# An antibody Fv against a CesT family type III secretion chaperone

The binder covers a stretch of β-sheet on a gammaproteobacterial CesT family type III secretion system chaperone, along with neighbouring loops and part of the C-terminal helix. This surface mixes acidic side chains with tyrosines, leucines and lysines.

Target sequence: MNAQFEYLVKQVLLAIGLELEPTPEGLYIMEVDGKLDIYLSCHEEKWVLLYCELGEVNDESKILAATNLFGKEWPAHIIGQYEEKIIFWSQHCLDSLTPVELKSWLERFIQDAEGQLSELLAFDIGE

Starting binder: VH: QVQLQESGAELMKPGASVKLSCKTSGYNFTSSKIEWLKQRPGHGLEWVGEIFPGTGTTKYNEKFKGRATFTADTSSNMAYMQLSSLTTEDSAIYYCARGSVNRLRGLKYWGQGTSVTVSS VL: DIVMTQSPSSLSVSAGEKVTLSCKSSQSLSSDLPPLSYLAWYQQKPGQAPKLLIYGASVRASGVPDRFTGSGSGTDFTLTISSVQAEDLAVYYCQNRKYNPYTFGAGTKLELK

Predicted structure:
Amino acid sequence: MNAQFEYLVKQVLLAIGLELEPTPEGLYIMEVDGKLDIYLSCHEEKWVLLYCELGEVNDESKILAATNLFGKEWPAHIIGQYEEKIIFWSQHCLDSLTPVELKSWLERFIQDAEGQLSELLAFDIGE
Amino acid sequence: QVQLQESGAELMKPGASVKLSCKTSGYNFTSSKIEWLKQRPGHGLEWVGEIFPGTGTTKYNEKFKGRATFTADTSSNMAYMQLSSLTTEDSAIYYCARGSVNRLRGLKYWGQGTSVTVSS
Amino acid sequence: DIVMTQSPSSLSVSAGEKVTLSCKSSQSLSSDLPPLSYLAWYQQKPGQAPKLLIYGASVRASGVPDRFTGSGSGTDFTLTISSVQAEDLAVYYCQNRKYNPYTFGAGTKLELK
């Protein structure tokens, strides 16, 4: 496990009052409202990755583009398909990421993931 | 506190149908799946299938397709399983359990089980 | 259907011993995202519903004692109990969580001598 990554995550967990141990593989799994699992990991000692599964692909599923486009907020959040799953994900460089930025990014990612899940559960409904 | 309360034991004749209920509380019923499981003595656990009450979407183990039917009533937070054309091989304990959208998660919350006995 | 093969079918041990239970799947349960296998372990005591111990092959469910450790990936999985206690007497099941139908193994019965 990368020491800088572990430090960043522990600072954020302390700030939000959450006690959480990583898996043996170095993955943090944060349960949100019993319906979403947010994964936080470090990839190739360079990238911090946030992602979650929003559901399974069916024949009528569509993949939508990123929700944070054209200079709204960084990092961008992306919807994709992998292994017949709808994946909502985002990444940031480890080197330039501070605990304050990670906390803000995590909070925005959770909010956006919940919004995407709500849209996927709705049909033929105006808001 | 998440709770799943199942209906009481059933004594049935071959060829009949039975409808089992699962009353849920302590969580948002429309945001999680209900999975149904069968346990016969000496045969372990079998997954019967699932329903997602938020959309009404169902999935069945092919062994039970055509005989098992899942429904949900979101106004009362009740899930139901109907099993038709009963045989003595359907004698088992039936569980309902709360499943997650994330299939990686196992089944953390279970009902107490309903015993179904089918005898001639 | 994915066949889940557990071994041994039963096991008798003394309190305090380390126990390793095997579960093998007929197809890989691995994923790249998350980098975990879709495998759950349950403990079932007589007259009770199963209790979730491990998900993702290696992640302890909340409230599960540290003596329970899940490991393995792909098709070969183990549940290890580092120091068996009297309360661990139960049948242990593994479950495929990747492919419909989400099949269980036949179980391993753990008994104390």

HC and LC mark the binder's heavy and light chains, each numbered sequentially and not by an antibody scheme. All structures and outcomes here come from computation, and none has been measured.

## The light-chain loops near target Glu56 and Tyr82

The first mutant is LC Asn100Tyr, in CDR-L3, where the asparagine makes no consistent contact with the target. With this replacement, the binder is predicted to bind much as before. The tyrosine only grazes target Glu56, and the salt bridge from HC Lys59 to that glutamate is lost at no evident cost. The starting design remains the parent sequence, the best so far against which each mutant is compared.

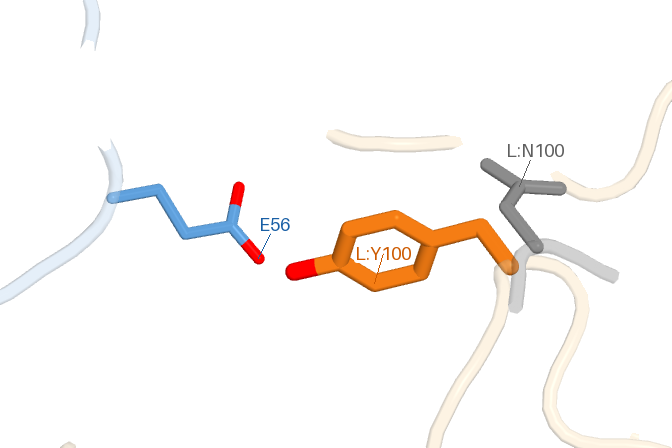
LC Asn100Tyr beside target Glu56, with the old side chain in gray, the new one in orange and the target in blue. The close-ups each come from a single predicted structure, whose polar contacts are dashed; the text follows the consensus of the predictions, so the two can differ.

In CDR-L1, LC Asp32 lies against target Tyr82 and hydrogen-bonds to it, close to the like charge of target Glu83. With LC Asp32Gly, the binder's predicted hold on the target loosens sharply. No reliable bound arrangement emerges, and the replacement is dropped. Glycine removes the side chain and frees the backbone, either of which could unsettle the loop.

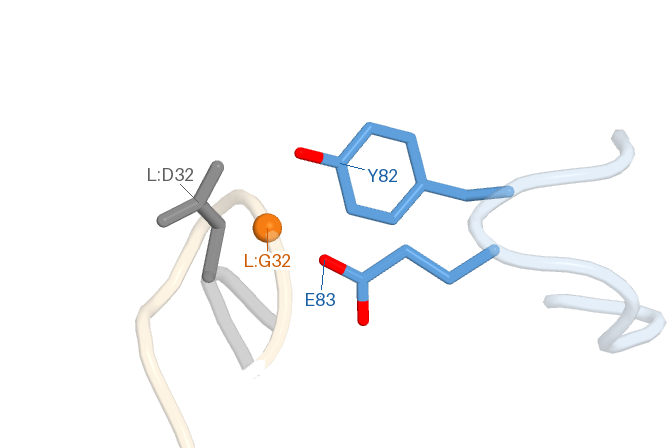
LC Asp32Gly laid onto the parent's pose, with target Tyr82 and Glu83.

LC Asp32Glu lengthens that same partner of target Tyr82 by one methylene. Predicted binding moves neither up nor down to speak of, so aspartate stays. The glutamate keeps a hydrogen bond to Tyr82 without resting against it, which suggests that either acid can serve.

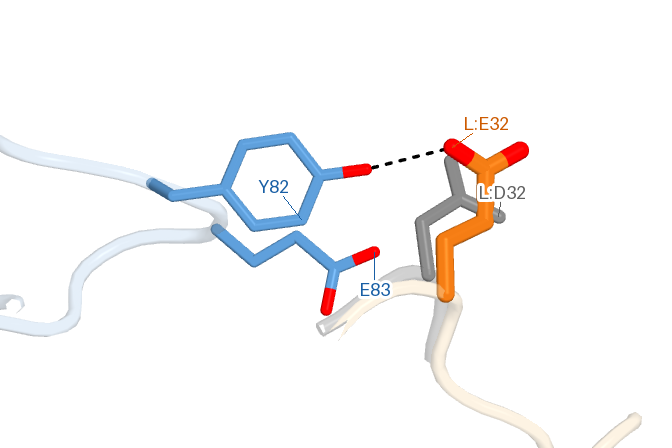
LC Asp32Glu with target Tyr82 and Glu83.

## CDR-H3 and CDR-L1 across the sheet

HC Val101Glu replaces a CDR-H3 valine that just brushes target Lys35 and Glu53. Edited this way, the binder is expected to bind far less strongly, and valine is kept. The mutant cannot be placed on the target with confidence. A likely reason is that a carboxylate is costly to bury beside Glu53, even with a lysine nearby.

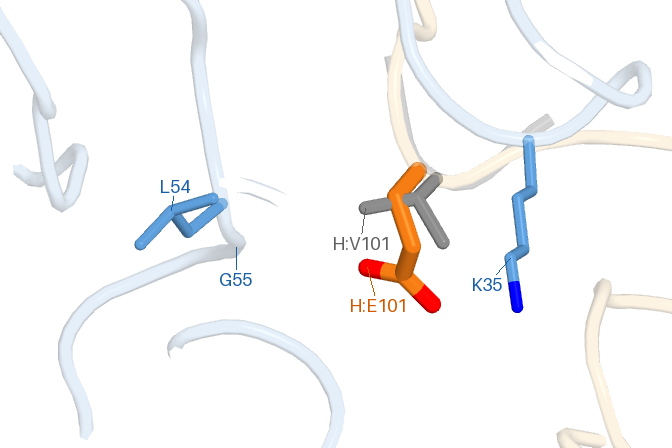
HC Val101Glu superposed on the parent's pose, with target Lys35, Leu54 and Gly55.

LC Pro34, in CDR-L1, nestles against target Tyr39 and Tyr51. For the modelled complex, LC Pro34Phe is a strongly affinity-reducing change, and it is not retained. There is no trustworthy pose to inspect, but the phenyl ring may be too large for the space, and the loop probably misses the backbone restraint of proline.

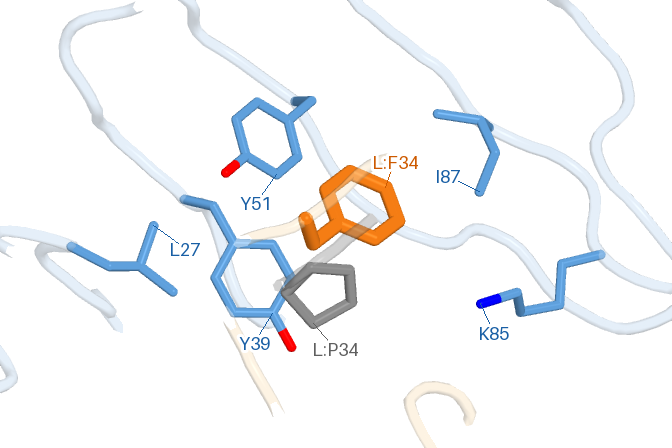
LC Pro34Phe among target Leu27, Tyr39, Tyr51, Lys85 and Ile87.

HC Arg98, at the base of CDR-H3, hydrogen-bonds to the backbone of target Gly34. If HC Arg98Ser is engineered into the binder, the target is predicted to find it an essentially unchanged partner. Serine makes no lasting contact, so that hydrogen bond appears to contribute little. The parent sequence keeps its arginine.

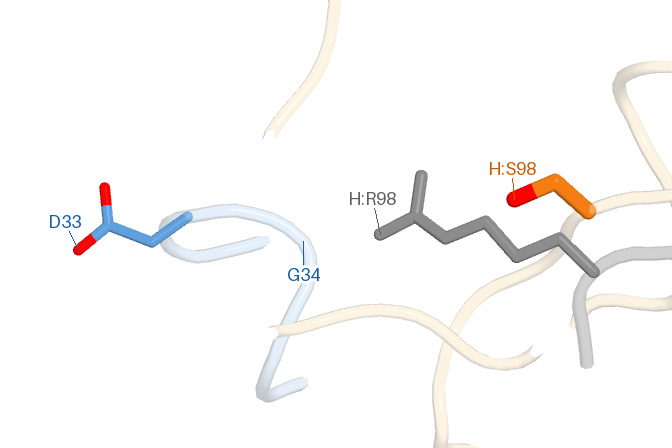
HC Arg98Ser near target Asp33 and Gly34.

HC Val101Ala trims the valine that lightly touches target Lys35 and Glu53. By the prediction, this binder may well bind just as before, and valine stays. Alanine still skims Lys35, while HC Arg103 gains a salt bridge to Glu53. The valine's methyl groups apparently add little, which points to charge as the trouble with glutamate here.

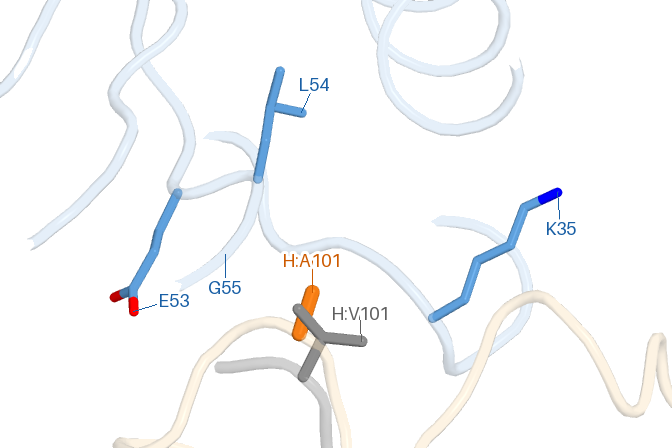
HC Val101Ala with target Lys35, Glu53, Leu54 and Gly55.

LC Leu36, in CDR-L1, leans on Glu25 and Leu27 in a target loop beside the sheet. With LC Leu36Tyr, the computed hold on the target loosens greatly, so leucine remains. The complex has no dependable geometry from which to read contacts. Plausibly the longer, rigid ring cannot fit where the leucine does.

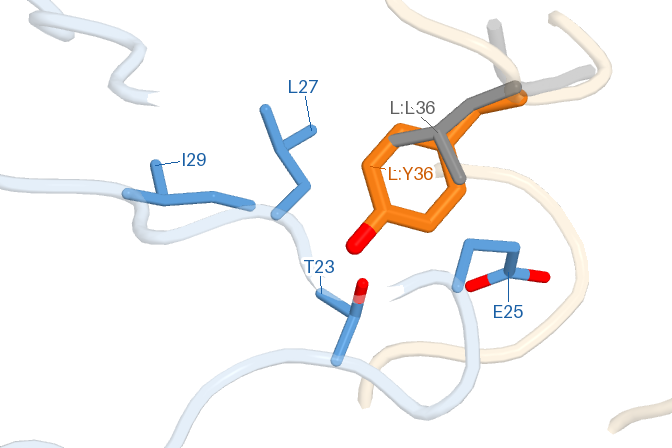
LC Leu36Tyr with target Thr23, Glu25, Leu27 and Ile29.

HC Ser100Arg changes a CDR-H3 serine that has no stable contact with the target. The direction for predicted binding is upward, and this mutant becomes the parent sequence. The arginine lies along target Glu31 and forms salt bridges with both Glu31 and Asp37. Elsewhere, HC Lys33 pairs with target Glu56, HC Val101 settles against target Glu53, and LC Asp32 gains a backbone hydrogen bond to target Tyr82. The gain probably comes from a long, positive side chain reaching carboxylates that serine cannot, perhaps helped by those other adjustments.

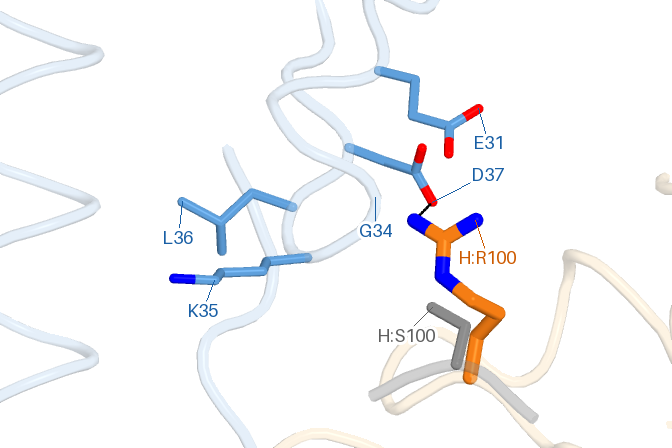
HC Ser100Arg with target Glu31, Gly34, Lys35, Leu36 and Asp37.

On this background, LC Pro34Met puts a flexible side chain in place of the proline that sits against target Tyr39 and Tyr51. So edited, the binder is expected to bind less strongly, and proline is kept. Methionine still meets both tyrosines, and LC Leu36 now reaches Tyr39 too. However, HC Val101 loses its packing against target Glu53, while LC Asp32 trades its backbone hydrogen bond to target Tyr82 for simple contact and lies near the like charge of target Glu83. Since phenylalanine and methionine both do worse, proline probably supplies a compact loop shape that hydrophobic bulk cannot replace.

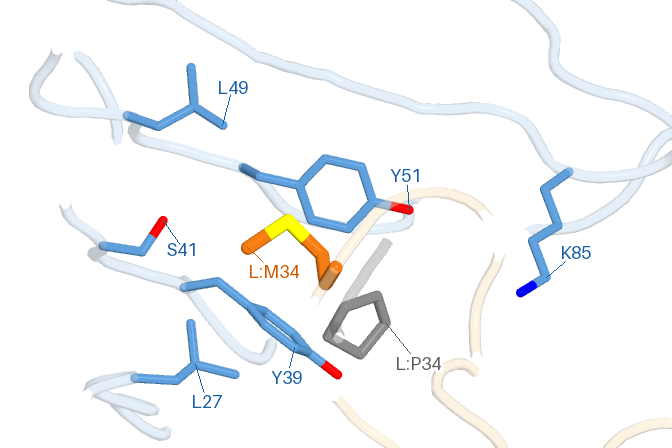
LC Pro34Met among target Leu27, Tyr39, Ser41, Leu49, Tyr51 and Lys85.

HC Val101Ile adds one carbon to the valine, which in the current parent sequence rests on target Glu53. For the modelled complex this is an affinity-enhancing change, and it is carried forward alongside HC Arg100. Isoleucine keeps the Glu53 contact and extends to target Leu54 and to Leu117 on the helix, while HC Asn28 comes against target Lys35. The position seems to face a hydrophobic patch just beyond the reach of valine or alanine, which would also be a poor home for glutamate.

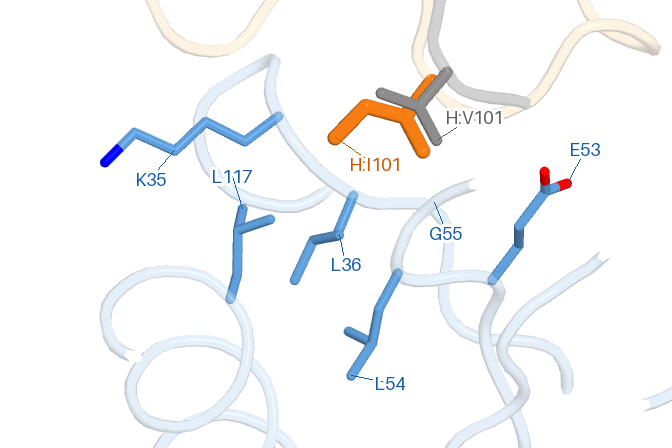
HC Val101Ile with target Lys35, Leu36, Glu53, Leu54, Gly55 and Leu117.

## The rim of the interface

LC Ser31Asp alters a CDR-L1 serine that hydrogen-bonds to target Glu83 and Lys85 in the starting design but now only grazes target Tyr82 and Lys85. The target is predicted to find this mutant much the same partner, and serine stays. The aspartate contacts and hydrogen-bonds to Tyr82 and forms a salt bridge with Lys85. It also sits close to Glu83, and that repulsion may cancel what the new contacts offer.

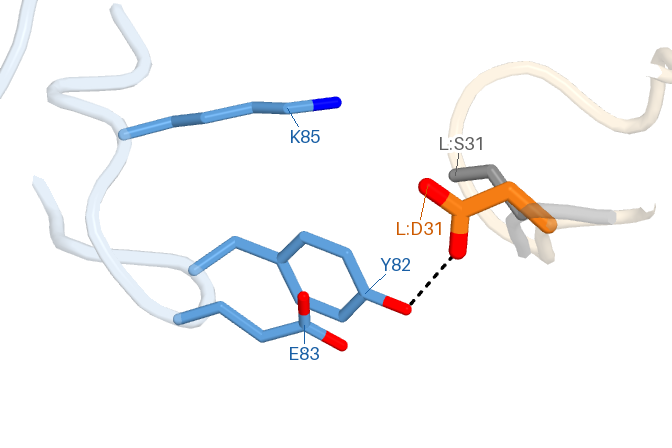
LC Ser31Asp with target Tyr82, Glu83 and Lys85.

HC Thr57, in CDR-H2, has no persistent partner on the target. With HC Thr57Asn, the binder is expected to bind about as avidly as before, so the parent sequence stands. The asparagine makes only glancing contact with target Asn58, probably too little to matter.

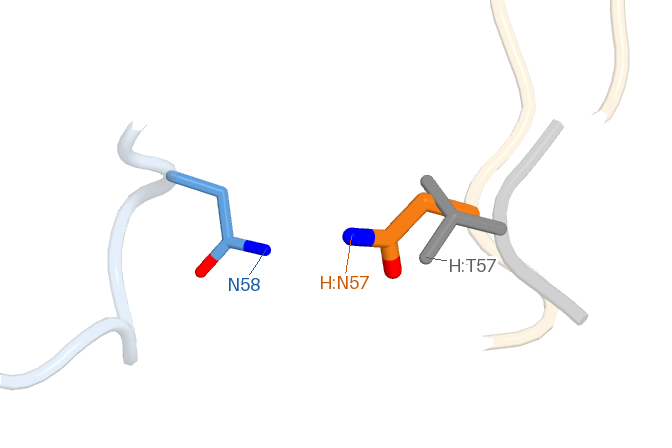
HC Thr57Asn beside target Asn58.

LC Asp32Glu now comes up on the parent sequence carrying both heavy-chain replacements, where the aspartate scarcely reaches target Tyr82. The computed hold on the target is essentially unchanged, and aspartate is retained. The glutamate makes a backbone hydrogen bond to Tyr82 without evident benefit, so the two acids look interchangeable in both backgrounds.

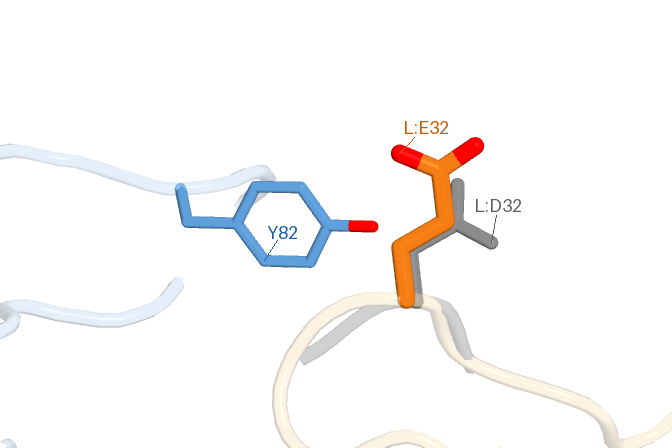
LC Asp32Glu beside target Tyr82.

LC Ser58Trp replaces a CDR-L2 serine that touches target Pro24 and hydrogen-bonds to target Glu25. Predicted binding moves downward, and serine is kept. Tryptophan lies against target Thr23 and Pro24, but the hydrogen bond is gone. So are the contacts of LC Leu36 with Glu25, LC Val59 with Thr23 and, farther away, HC Asn28 with target Lys35. The bulky indole probably holds its neighbours off this target loop.

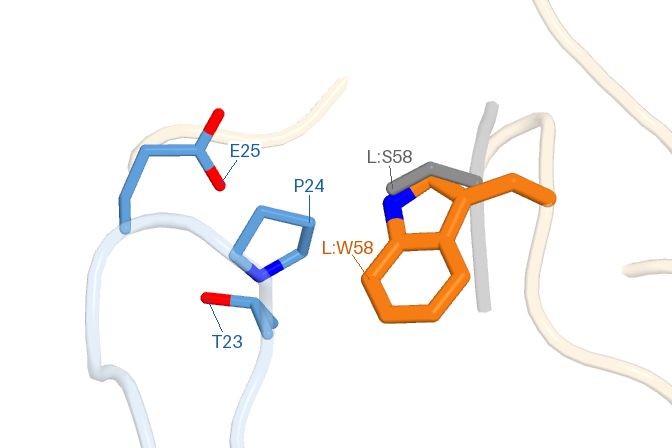
LC Ser58Trp with target Thr23, Pro24 and Glu25.

## The interface as a whole

The best design is HC Ser100Arg + HC Val101Ile. It is predicted to bind better than the starting design, and its interface is modelled with moderate confidence.

Final binder: VH: QVQLQESGAELMKPGASVKLSCKTSGYNFTSSKIEWLKQRPGHGLEWVGEIFPGTGTTKYNEKFKGRATFTADTSSNMAYMQLSSLTTEDSAIYYCARGRINRLRGLKYWGQGTSVTVSS VL: DIVMTQSPSSLSVSAGEKVTLSCKSSQSLSSDLPPLSYLAWYQQKPGQAPKLLIYGASVRASGVPDRFTGSGSGTDFTLTISSVQAEDLAVYYCQNRKYNPYTFGAGTKLELK

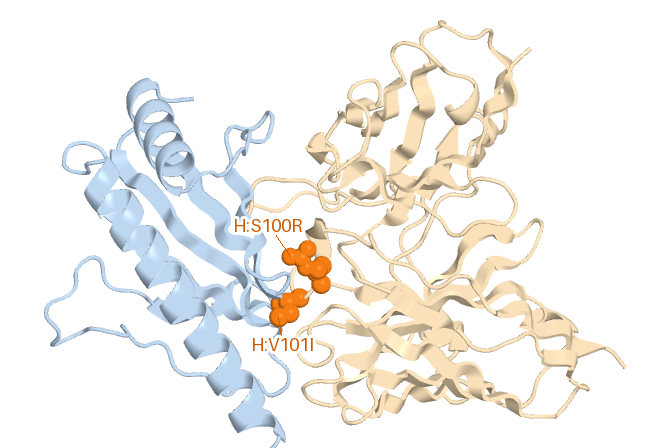
The final complex, with the target in pale blue, the binder in pale orange and the side chains of HC Ser100Arg + HC Val101Ile as orange spheres.

The predictions favor a binder that meets this acidic sheet with positive charge and a well-sized hydrophobic side chain in CDR-H3. HC position 100 does better with an arginine that reaches target Glu31 and Asp37, and HC position 101 with an isoleucine that reaches target Leu54 and Leu117. Around them, HC Arg105 pairs with target Asp37, HC Arg103 and HC Lys59 pair with target Glu56, and HC Asn102 hydrogen-bonds to target Asp37 and Tyr39. HC Phe52 covers target Leu121, and LC Leu33 lies against target Tyr51 and Tyr82. None of these surrounding residues is replaced in any mutant, so their importance is inferred from the structure alone.

On the light chain, the predictions favor keeping the existing fit: proline at 34, leucine at 36, either acid at 32 and a small hydrogen-bonding serine at 58. They argue against negative charge at HC 101, glycine at LC 32 and bulkier side chains at LC 34, 36 or 58. They also give little reward for glancing contacts at the rim, or for a new salt bridge that brings an acid up against one of the target's own.